Designing a nanobody against sarcosine oxidase subunit gamma

Target, sarcosine oxidase subunit gamma from Gammaproteobacteria: MDNIPELTSACYARQPVDGPHSLRELPLEGKLNLRGNIADTEFTSAVDEVLGTKLPAAAHTSTEGASGRMVWLGPDEWQFCCDIDSADSLFQALRDRLGPVHSAVTEVSDYYTVLRLTGPDAEAILRRGCPLDLHPDKFTAGTITQTRFGHASILLQKNTDGESWEIQVRWTYAEYLWDYLVSAMKAVESS

Starting nanobody: QVQLVESGGGLVQAGGSLRLSCAVSGRVHGGYGMGWFRQAPGKEREFVATIRLRSSKLLYADSVKGRFTISRDTAKNMVFLQMNSLKIEDTALYYCAVVDPIPGTTEYRPEDVDYWGQGTQVTVSS

The predicted pose of the binder on its target:
């Protein structure tokens, strides 16, 4: 293959891991970062009109809509996830519709990738690099939060199936995160 | 292990054109951007232009918009800077750079660069 990457994914040089636990990179998605005031009806109406997806008000939750999924990142910040081929057109449409509304929209598809970790000891694997209390009573199925794994800032989601986790990370940290997770998987599996 | 080698610098009269090339060896992750910075005597390195490796999205410093065009040959792993309508103020050492992108930024700083080339001199005379 080329010495010079023509990139299809952040972890293309890594092979999926299968076994008692599995690790793989998910297909790329379109992503927009949104900041604004949830109480401003001009902001929320514009988002709903253009994206067909409502902003979740409750912390650590997401909503589904016609064009994608909206993830809560903070009281005034969300990430919208959509088909990668739609991201730029939705970004431009939203910027145009918002106009003078106090808000920020950034197209961020190029900045992030997502890894999926599955297996019965996924929590123990994550604890080796993540400072959060991941106990099921505190981190229930569907919970989404920002945290760290080692030196990488991540968005961590426990999927609604309760069995798998999704870990969003900057592309430039993706191989670091992958290698750390593989090391953590080996450590947990050998104990 | 990433090496960046610039070429195409030289002396040119004001109003003229030059094309800079940057040959990239080694592996550059598609999450990066690549582009150009420049340093005039007695000044800090300043951002000129970038292209995102996966998306090909472009960013230019305000001082060069409309005059400079960044482009890329993905098959040869090369990045180019076409500089037109050159001004005396464009005289500088031009560096190829690999940049860790920042969402929403309108320009990059030297601190955002993970790999630098050695630079190629562009001198614009009156």
């Amino acid at each position: 293959m080329d010495n010079i990457p023509e990139l299809t994914s952040a972890c293309y040089a890594r092979q999926p891991v299968d076994g008692p636990h599995s690790l793989r990179e998910l297909p790329l998605e379109g992503k927009l970062n949104l900041r604004g005031n949830i109480a401003d009806t001009e902001f929320t109406s514009a988002v709903d009109e253009v994206l067909g997806t409502k902003l979740p008000a409750a912390a650590h939750t997401s909503t589904e809509g016609a064009s994608g999924r909206m993830v809560w990142l903070g009281p005034d910040e969300w990430q919208f996830c959509c088909d990668i081929d739609s991201a730029d057109s939705l970004f431009q449409a939203l910027r145009d519709r918002l106009g003078p509304v106090h808000s920020a929209v950034t197209e961020v598809s190029d900045y992030y990738t997502v890894l999926r970790l599955t297996g019965p000891d996924a929590e123990a694997i994550l604890r080796r690099g993540c400072p959060l209390d991941l106990h099921p009573d505190k981190f229930t199925a569907g919970t989404i939060t920002q945290t760290r794994f080692g030196h990488a800032s991540i968005l961590l989601q426990k999927n609604t199936d309760g069995e798998s986790w999704e870990i969003q990370v900057r592309w430039t940290y993706a191989e670091y995160l992958w290698d750390y997770l593989v090391s953590a998987m080996k450590a947990v599996e050998s104990s | 292990q990433v090496q960046l080698v610039e070429s195409g610098g030289g002396l040119v009269q004001a109003g003229g054109s030059l094309r800079l090339s940057c040959a990239v060896s080694g592996r550059v992750h598609g999450g990066y951007g690549m582009g150009w910075f420049r340093q005039a005597p007695g000044k800090e390195r300043e951002f000129v232009a970038t292209i995102r490796l996966r998306s090909s999205k472009l960013l230019y410093a305000d001082s060069v918009k409309g005059r400079f065009t960044i482009s890329r040959d993905t098959a040869k792993n090369m990045v180019f800077l076409q500089m037109n309508s050159l001004k005396i103020e464009d005289t500088a050492l031009y560096y190829c750079a690999v940049v860790d992108p920042i969402p929403g930024t309108t320009e990059y700083r030297p601190e955002d660069v993970d790999y630098w080339g050695q630079g190629t001199q562009v001198t614009v005379s009156s």

The site includes the target's N-terminal loop (Ile4 to Ala13), the stretch from Thr106 to Tyr112, and Arg170 with the helix bearing Trp171, Thr172 and Glu175. The binder's CDR1 meets the N-terminal loop and helix, CDR2 gathers around target Asp110, and CDR3 reaches target Tyr111 and Arg170. Numbering is sequential along each chain rather than by an antibody scheme. All structures and outcomes here are computed predictions, untested by experiment.

Each variant is made from the parent, the best design so far, and compared with it.

1. G30V and G31T replace two CDR1 glycines: Gly30 grazes target Leu7 and Trp171, and Gly31 grazes target Asp110, Trp171 and Thr172. Is this variant going to bind worse? Prediction: Yes, worse. No reliable pose emerges. Branched side chains may crowd the loop or restrict its backbone, but neither substitution can be singled out.

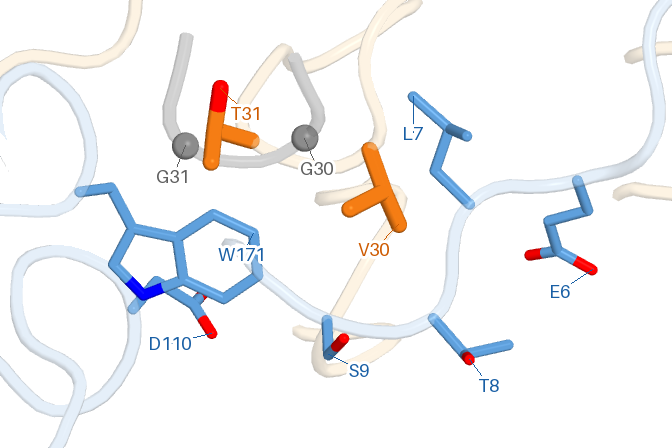
G30V and G31T near target Leu7, Asp110 and Trp171, with old side chains gray, new ones orange and target residues blue. In every panel, a dashed line is a polar contact in that particular model; the text goes by what most predictions agree on, which may be fewer bonds.

2. G26Y changes a CDR1 glycine with no lasting target contact, and R54Q changes a CDR2 arginine resting against target Leu28, Asp110 and Trp171. Is this variant a stronger binder than the parent? Prediction: No, weaker. Its placement is uncertain, so contacts cannot show which substitution is responsible.

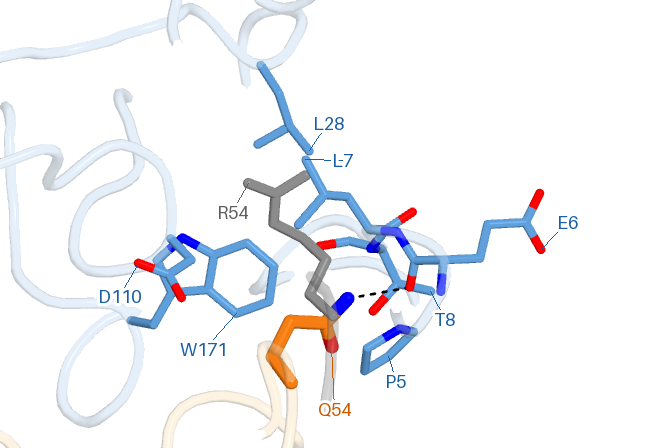
R54Q beside target Leu28, Asp110 and Trp171.

3. Y32H replaces the CDR1 tyrosine lying against target Thr172. Could it weaken the interaction? Prediction: Yes, it likely weakens it. The binder has no dependable pose, suggesting that the smaller, more polar ring cannot reproduce tyrosine's packing.

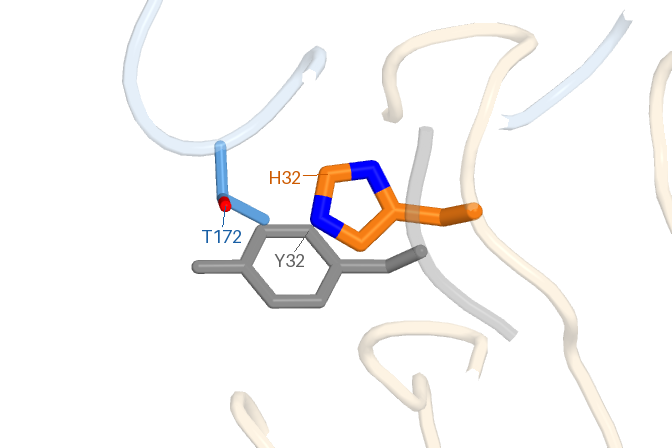
Y32H beside target Thr172.

4. R54N shortens the CDR2 residue that leans on target Leu28, Asp110 and Trp171. Would it be a gain or a loss for binding? Prediction: A large gain, and this variant becomes the parent. Asn54 hydrogen-bonds to the backbone of target Asp110 and still meets Trp171, while binder Ser55 and Lys57 now press against Asp110. The short amide probably lets CDR2 settle more closely around that aspartate.

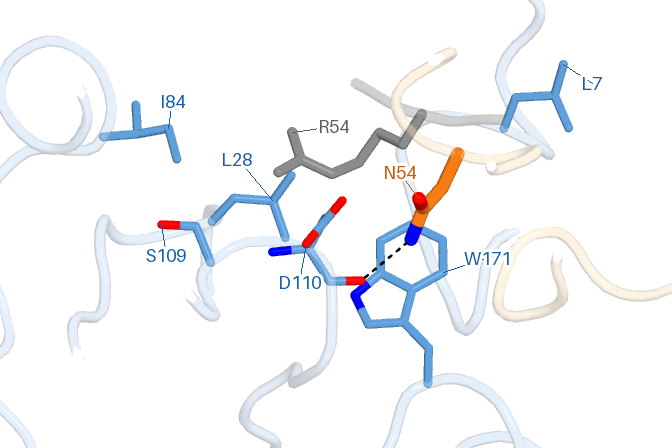
R54N among target Leu28, Asp110 and Trp171.

5. I102P alters a CDR3 isoleucine that brushes target Tyr111. How does it affect the bound state? Prediction: The bound state is destabilised. Pro102 keeps the light contact, but binder Pro103 trades target Val108 for Arg170, and binder Lys57 loses its packing against target Asp110. A run of three prolines may bend the loop unfavorably.

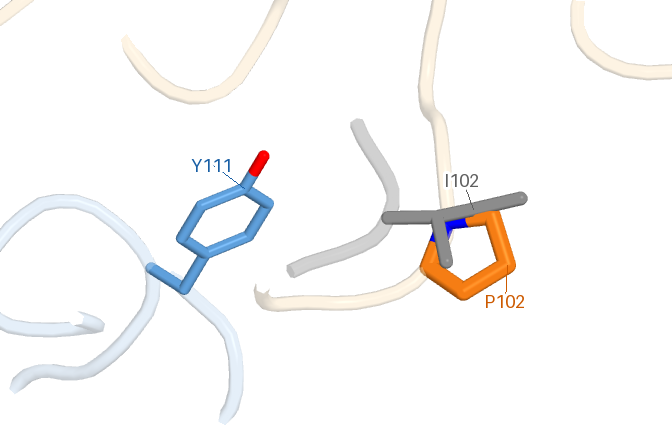
I102P beside target Tyr111.

6. G104S adds a side chain to a CDR3 glycine that skims target Thr106 and Tyr111. Does it push affinity up or down? Prediction: Down, by a wide margin. No convincing complex forms in the model. The loop may need glycine's backbone freedom, or lack room for even serine.

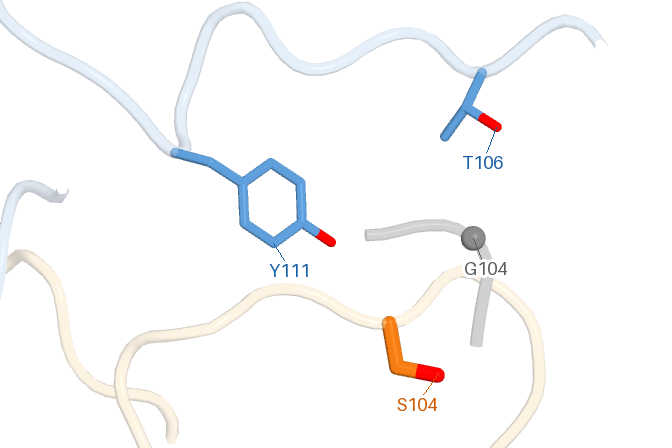
G104S overlaid on the parent's pose, near target Thr106 and Tyr111.

7. Y108V removes a CDR3 ring in marginal contact with target Tyr111. Is this variant going to bind worse? Prediction: Yes, worse. The new valine makes no stable target contact, and binder Pro103 again moves from target Val108 to Arg170. The tyrosine may help hold CDR3 in shape.

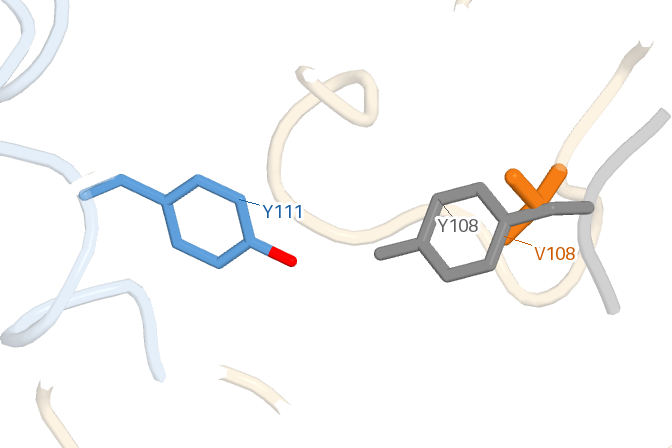
Y108V near target Tyr111.

8. R52H is paired with G104S. In CDR2, Arg52 forms a salt bridge with target Asp110, hydrogen-bonds to its backbone and lies against Tyr111; binder Gly104 skims target Thr106 and Tyr111. Is this variant a stronger binder than the parent? Prediction: No, far weaker. It has no reliable pose. Histidine, shorter and mostly neutral, would probably lose the salt bridge, but G104S alone could explain the result.

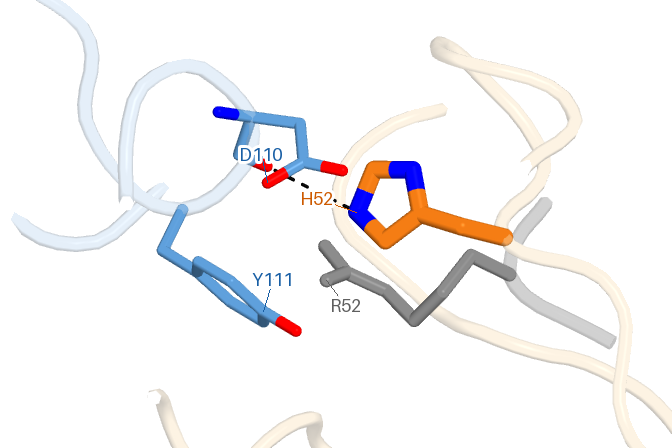
R52H beside target Asp110 and Tyr111.

9. H29V and N54Y alter CDR1 and CDR2. Binder His29 hydrogen-bonds to the backbone of target Ala10 and sits against Ala10, Trp171 and Glu175; binder Asn54 bonds to target Asp110's backbone and meets Trp171. Could the pair weaken the interaction? Prediction: Yes, it likely weakens it greatly. Val29 makes only glancing contacts, while Tyr54 spreads over target Thr8, Leu28, Asp110 and Trp171. Both backbone hydrogen bonds vanish, a plausible cause. Binder Lys57 also stops packing against target Asp110, and binder Arg27 comes near the like charge of target Arg14.

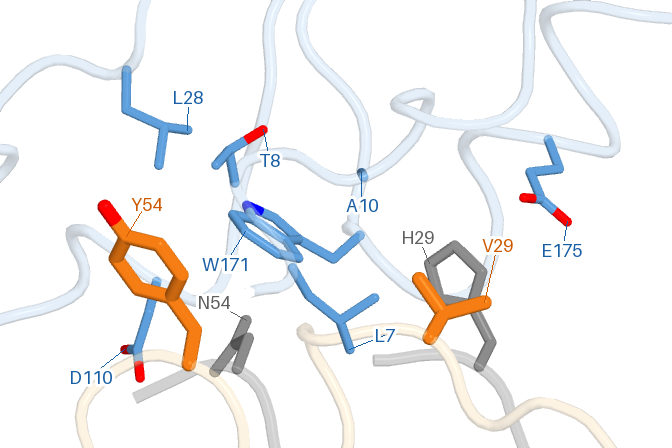
H29V and N54Y among target Ala10, Leu28, Asp110, Trp171 and Glu175.

10. P103N replaces the CDR3 proline nestled against target Val108 and Tyr111. Would it be a gain or a loss for binding? Prediction: A large loss. The pose becomes uncertain. A flexible, polar asparagine probably suits this hydrophobic patch less well than proline's rigid, nonpolar ring.

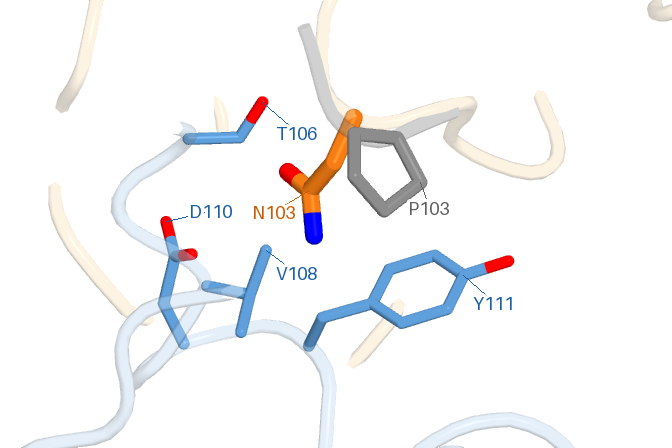
P103N beside target Val108 and Tyr111.

11. Y32Q and Y108L remove two binder tyrosines, one in CDR1 against target Thr172 and one in CDR3 just reaching target Tyr111. What is their impact on the bound state? Prediction: It is strongly destabilised. No trustworthy pose is found. Both positions have already proved sensitive in the model, so either missing ring could contribute.

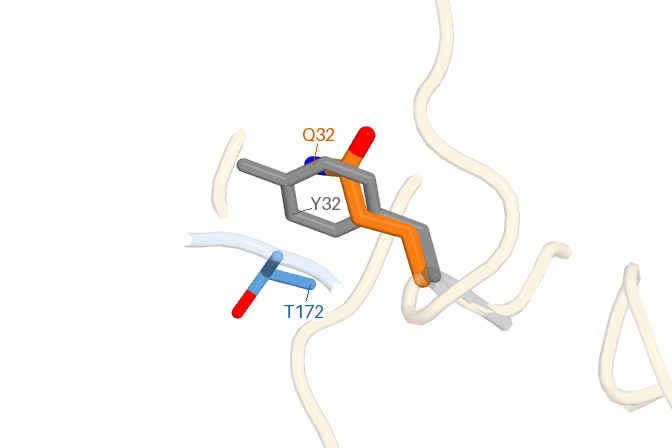
Y32Q overlaid on the parent's pose, beside target Thr172.

12. Y32N takes the CDR1 ring off target Thr172, while N54R restores arginine in place of the CDR2 asparagine that engages target Asp110 and Trp171. Do they push affinity up or down? Prediction: Sharply down. The binder cannot be placed with confidence. Undoing the favorable R54N probably costs much, and losing Tyr32 may add to it.

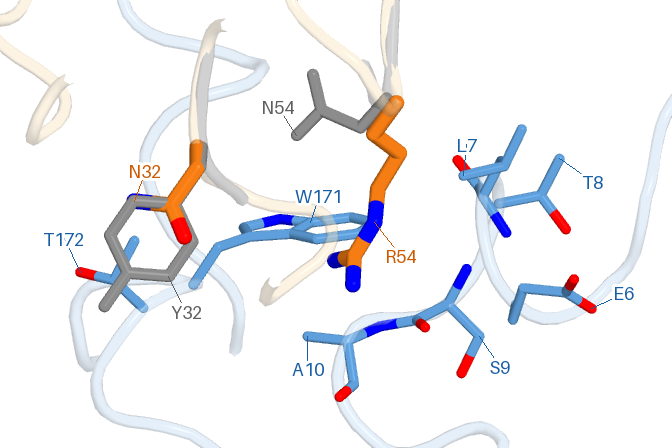
Y32N and N54R overlaid on the parent's pose, near target Leu7, Trp171 and Thr172.

13. G30L enlarges the CDR1 glycine that grazes target Leu7 and Trp171, and R52K replaces the CDR2 arginine that holds target Asp110 and meets Tyr111. Is this variant going to bind worse? Prediction: No, better, and it becomes the parent. Leu30 fits against target Ile4 and Tyr12. Lys52 keeps arginine's salt bridge, hydrogen bond and packing, and also presses on target Asp110. Binder Pro101 loses a backbone hydrogen bond to target Arg170. The added hydrophobic contact may outweigh that loss, though either substitution could supply the gain.

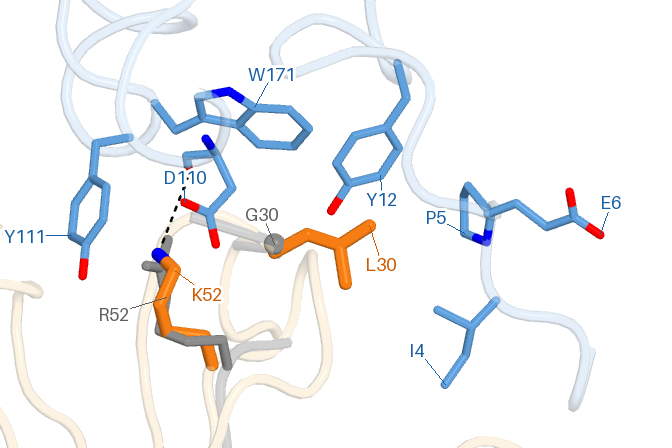
G30L and R52K with target Ile4, Tyr12, Asp110 and Tyr111.

14. L30V trims the CDR1 leucine lying against target Ile4 and Tyr12. D100T replaces the CDR3 aspartate that forms a salt bridge with target Arg170 and touches and hydrogen-bonds to Thr172. Is this variant a stronger binder than the parent? Prediction: No, weaker. The pose shifts: Val30 meets target Tyr12 and Trp171 but loses Ile4, and Thr100 has no lasting target contact. The missing charge pair and the shorter hydrophobic reach may both matter.

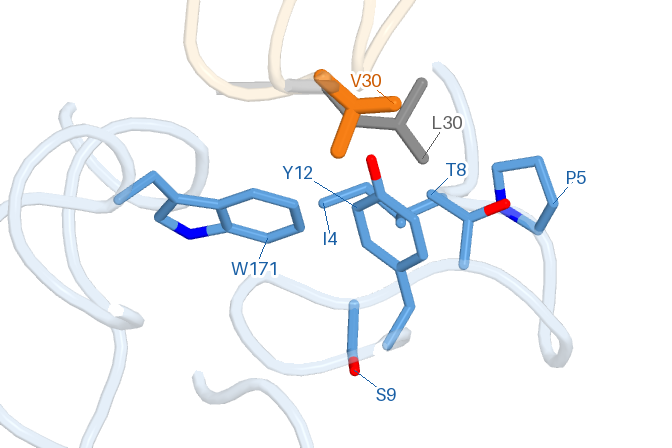
L30V among target Ile4, Tyr12 and Trp171.

15. L30S puts a small polar residue where the CDR1 leucine meets target Ile4 and Tyr12. Could it weaken the interaction? Prediction: Yes, it likely does. Ser30 rests on target Glu6 and hydrogen-bonds to its backbone and to Trp171, while binder Pro101 regains its bond to target Arg170. These hydrogen bonds apparently do not repay the lost hydrophobic packing, perhaps because they compete with water.

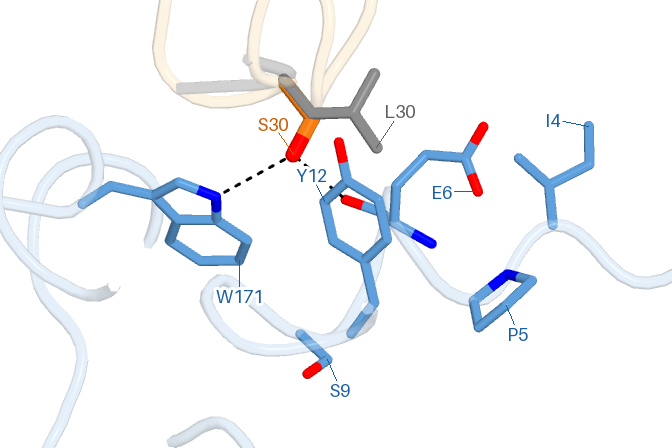
L30S among target Ile4, Glu6, Tyr12 and Trp171.

The best design is variant 13, which carries G30L, R52K and R54N. It has a confidently modelled interface and is predicted to bind far better than the start.

Final nanobody: QVQLVESGGGLVQAGGSLRLSCAVSGRVHLGYGMGWFRQAPGKEREFVATIKLNSSKLLYADSVKGRFTISRDTAKNMVFLQMNSLKIEDTALYYCAVVDPIPGTTEYRPEDVDYWGQGTQVTVSS

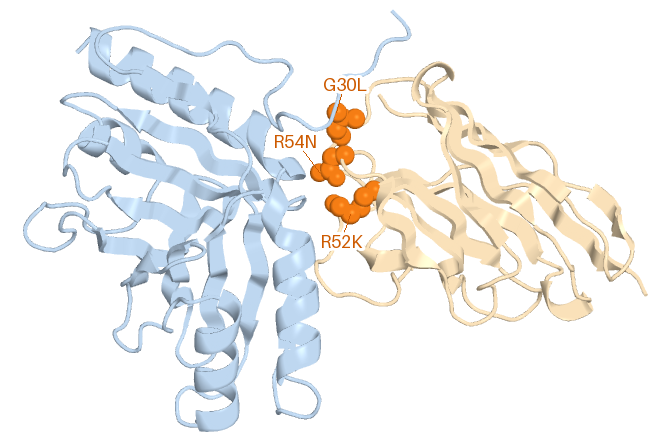
The final complex, with the target pale blue, the binder pale orange and side chains that differ from the start as orange spheres.

What does this target want? Around its Asp110, the predictions favor a polar, positively charged CDR2: Lys52 and Lys57 for salt bridges, Ser55 for a hydrogen bond, and compact Asn54 to reach the target backbone. Asparagine in place of arginine at 54 is the clearest single predicted gain.

In CDR1, they favor hydrophobic Leu30 against target Ile4 and Tyr12, His29 bonded to the backbone of target Ala10, and Tyr32 against target Thr172. Binder Arg27, never varied, pairs with target Glu175. In CDR3, they favor nonpolar Pro103 on target Val108 and Tyr111 and, less certainly, acidic Asp100 opposite target Arg170.

The predictions argue against bulk at binder position 54, a small polar residue at 30, and smaller replacements for Tyr32. They also favor keeping binder Ile102, Gly104 and Tyr108, which hardly contact the target but probably shape the loop that does.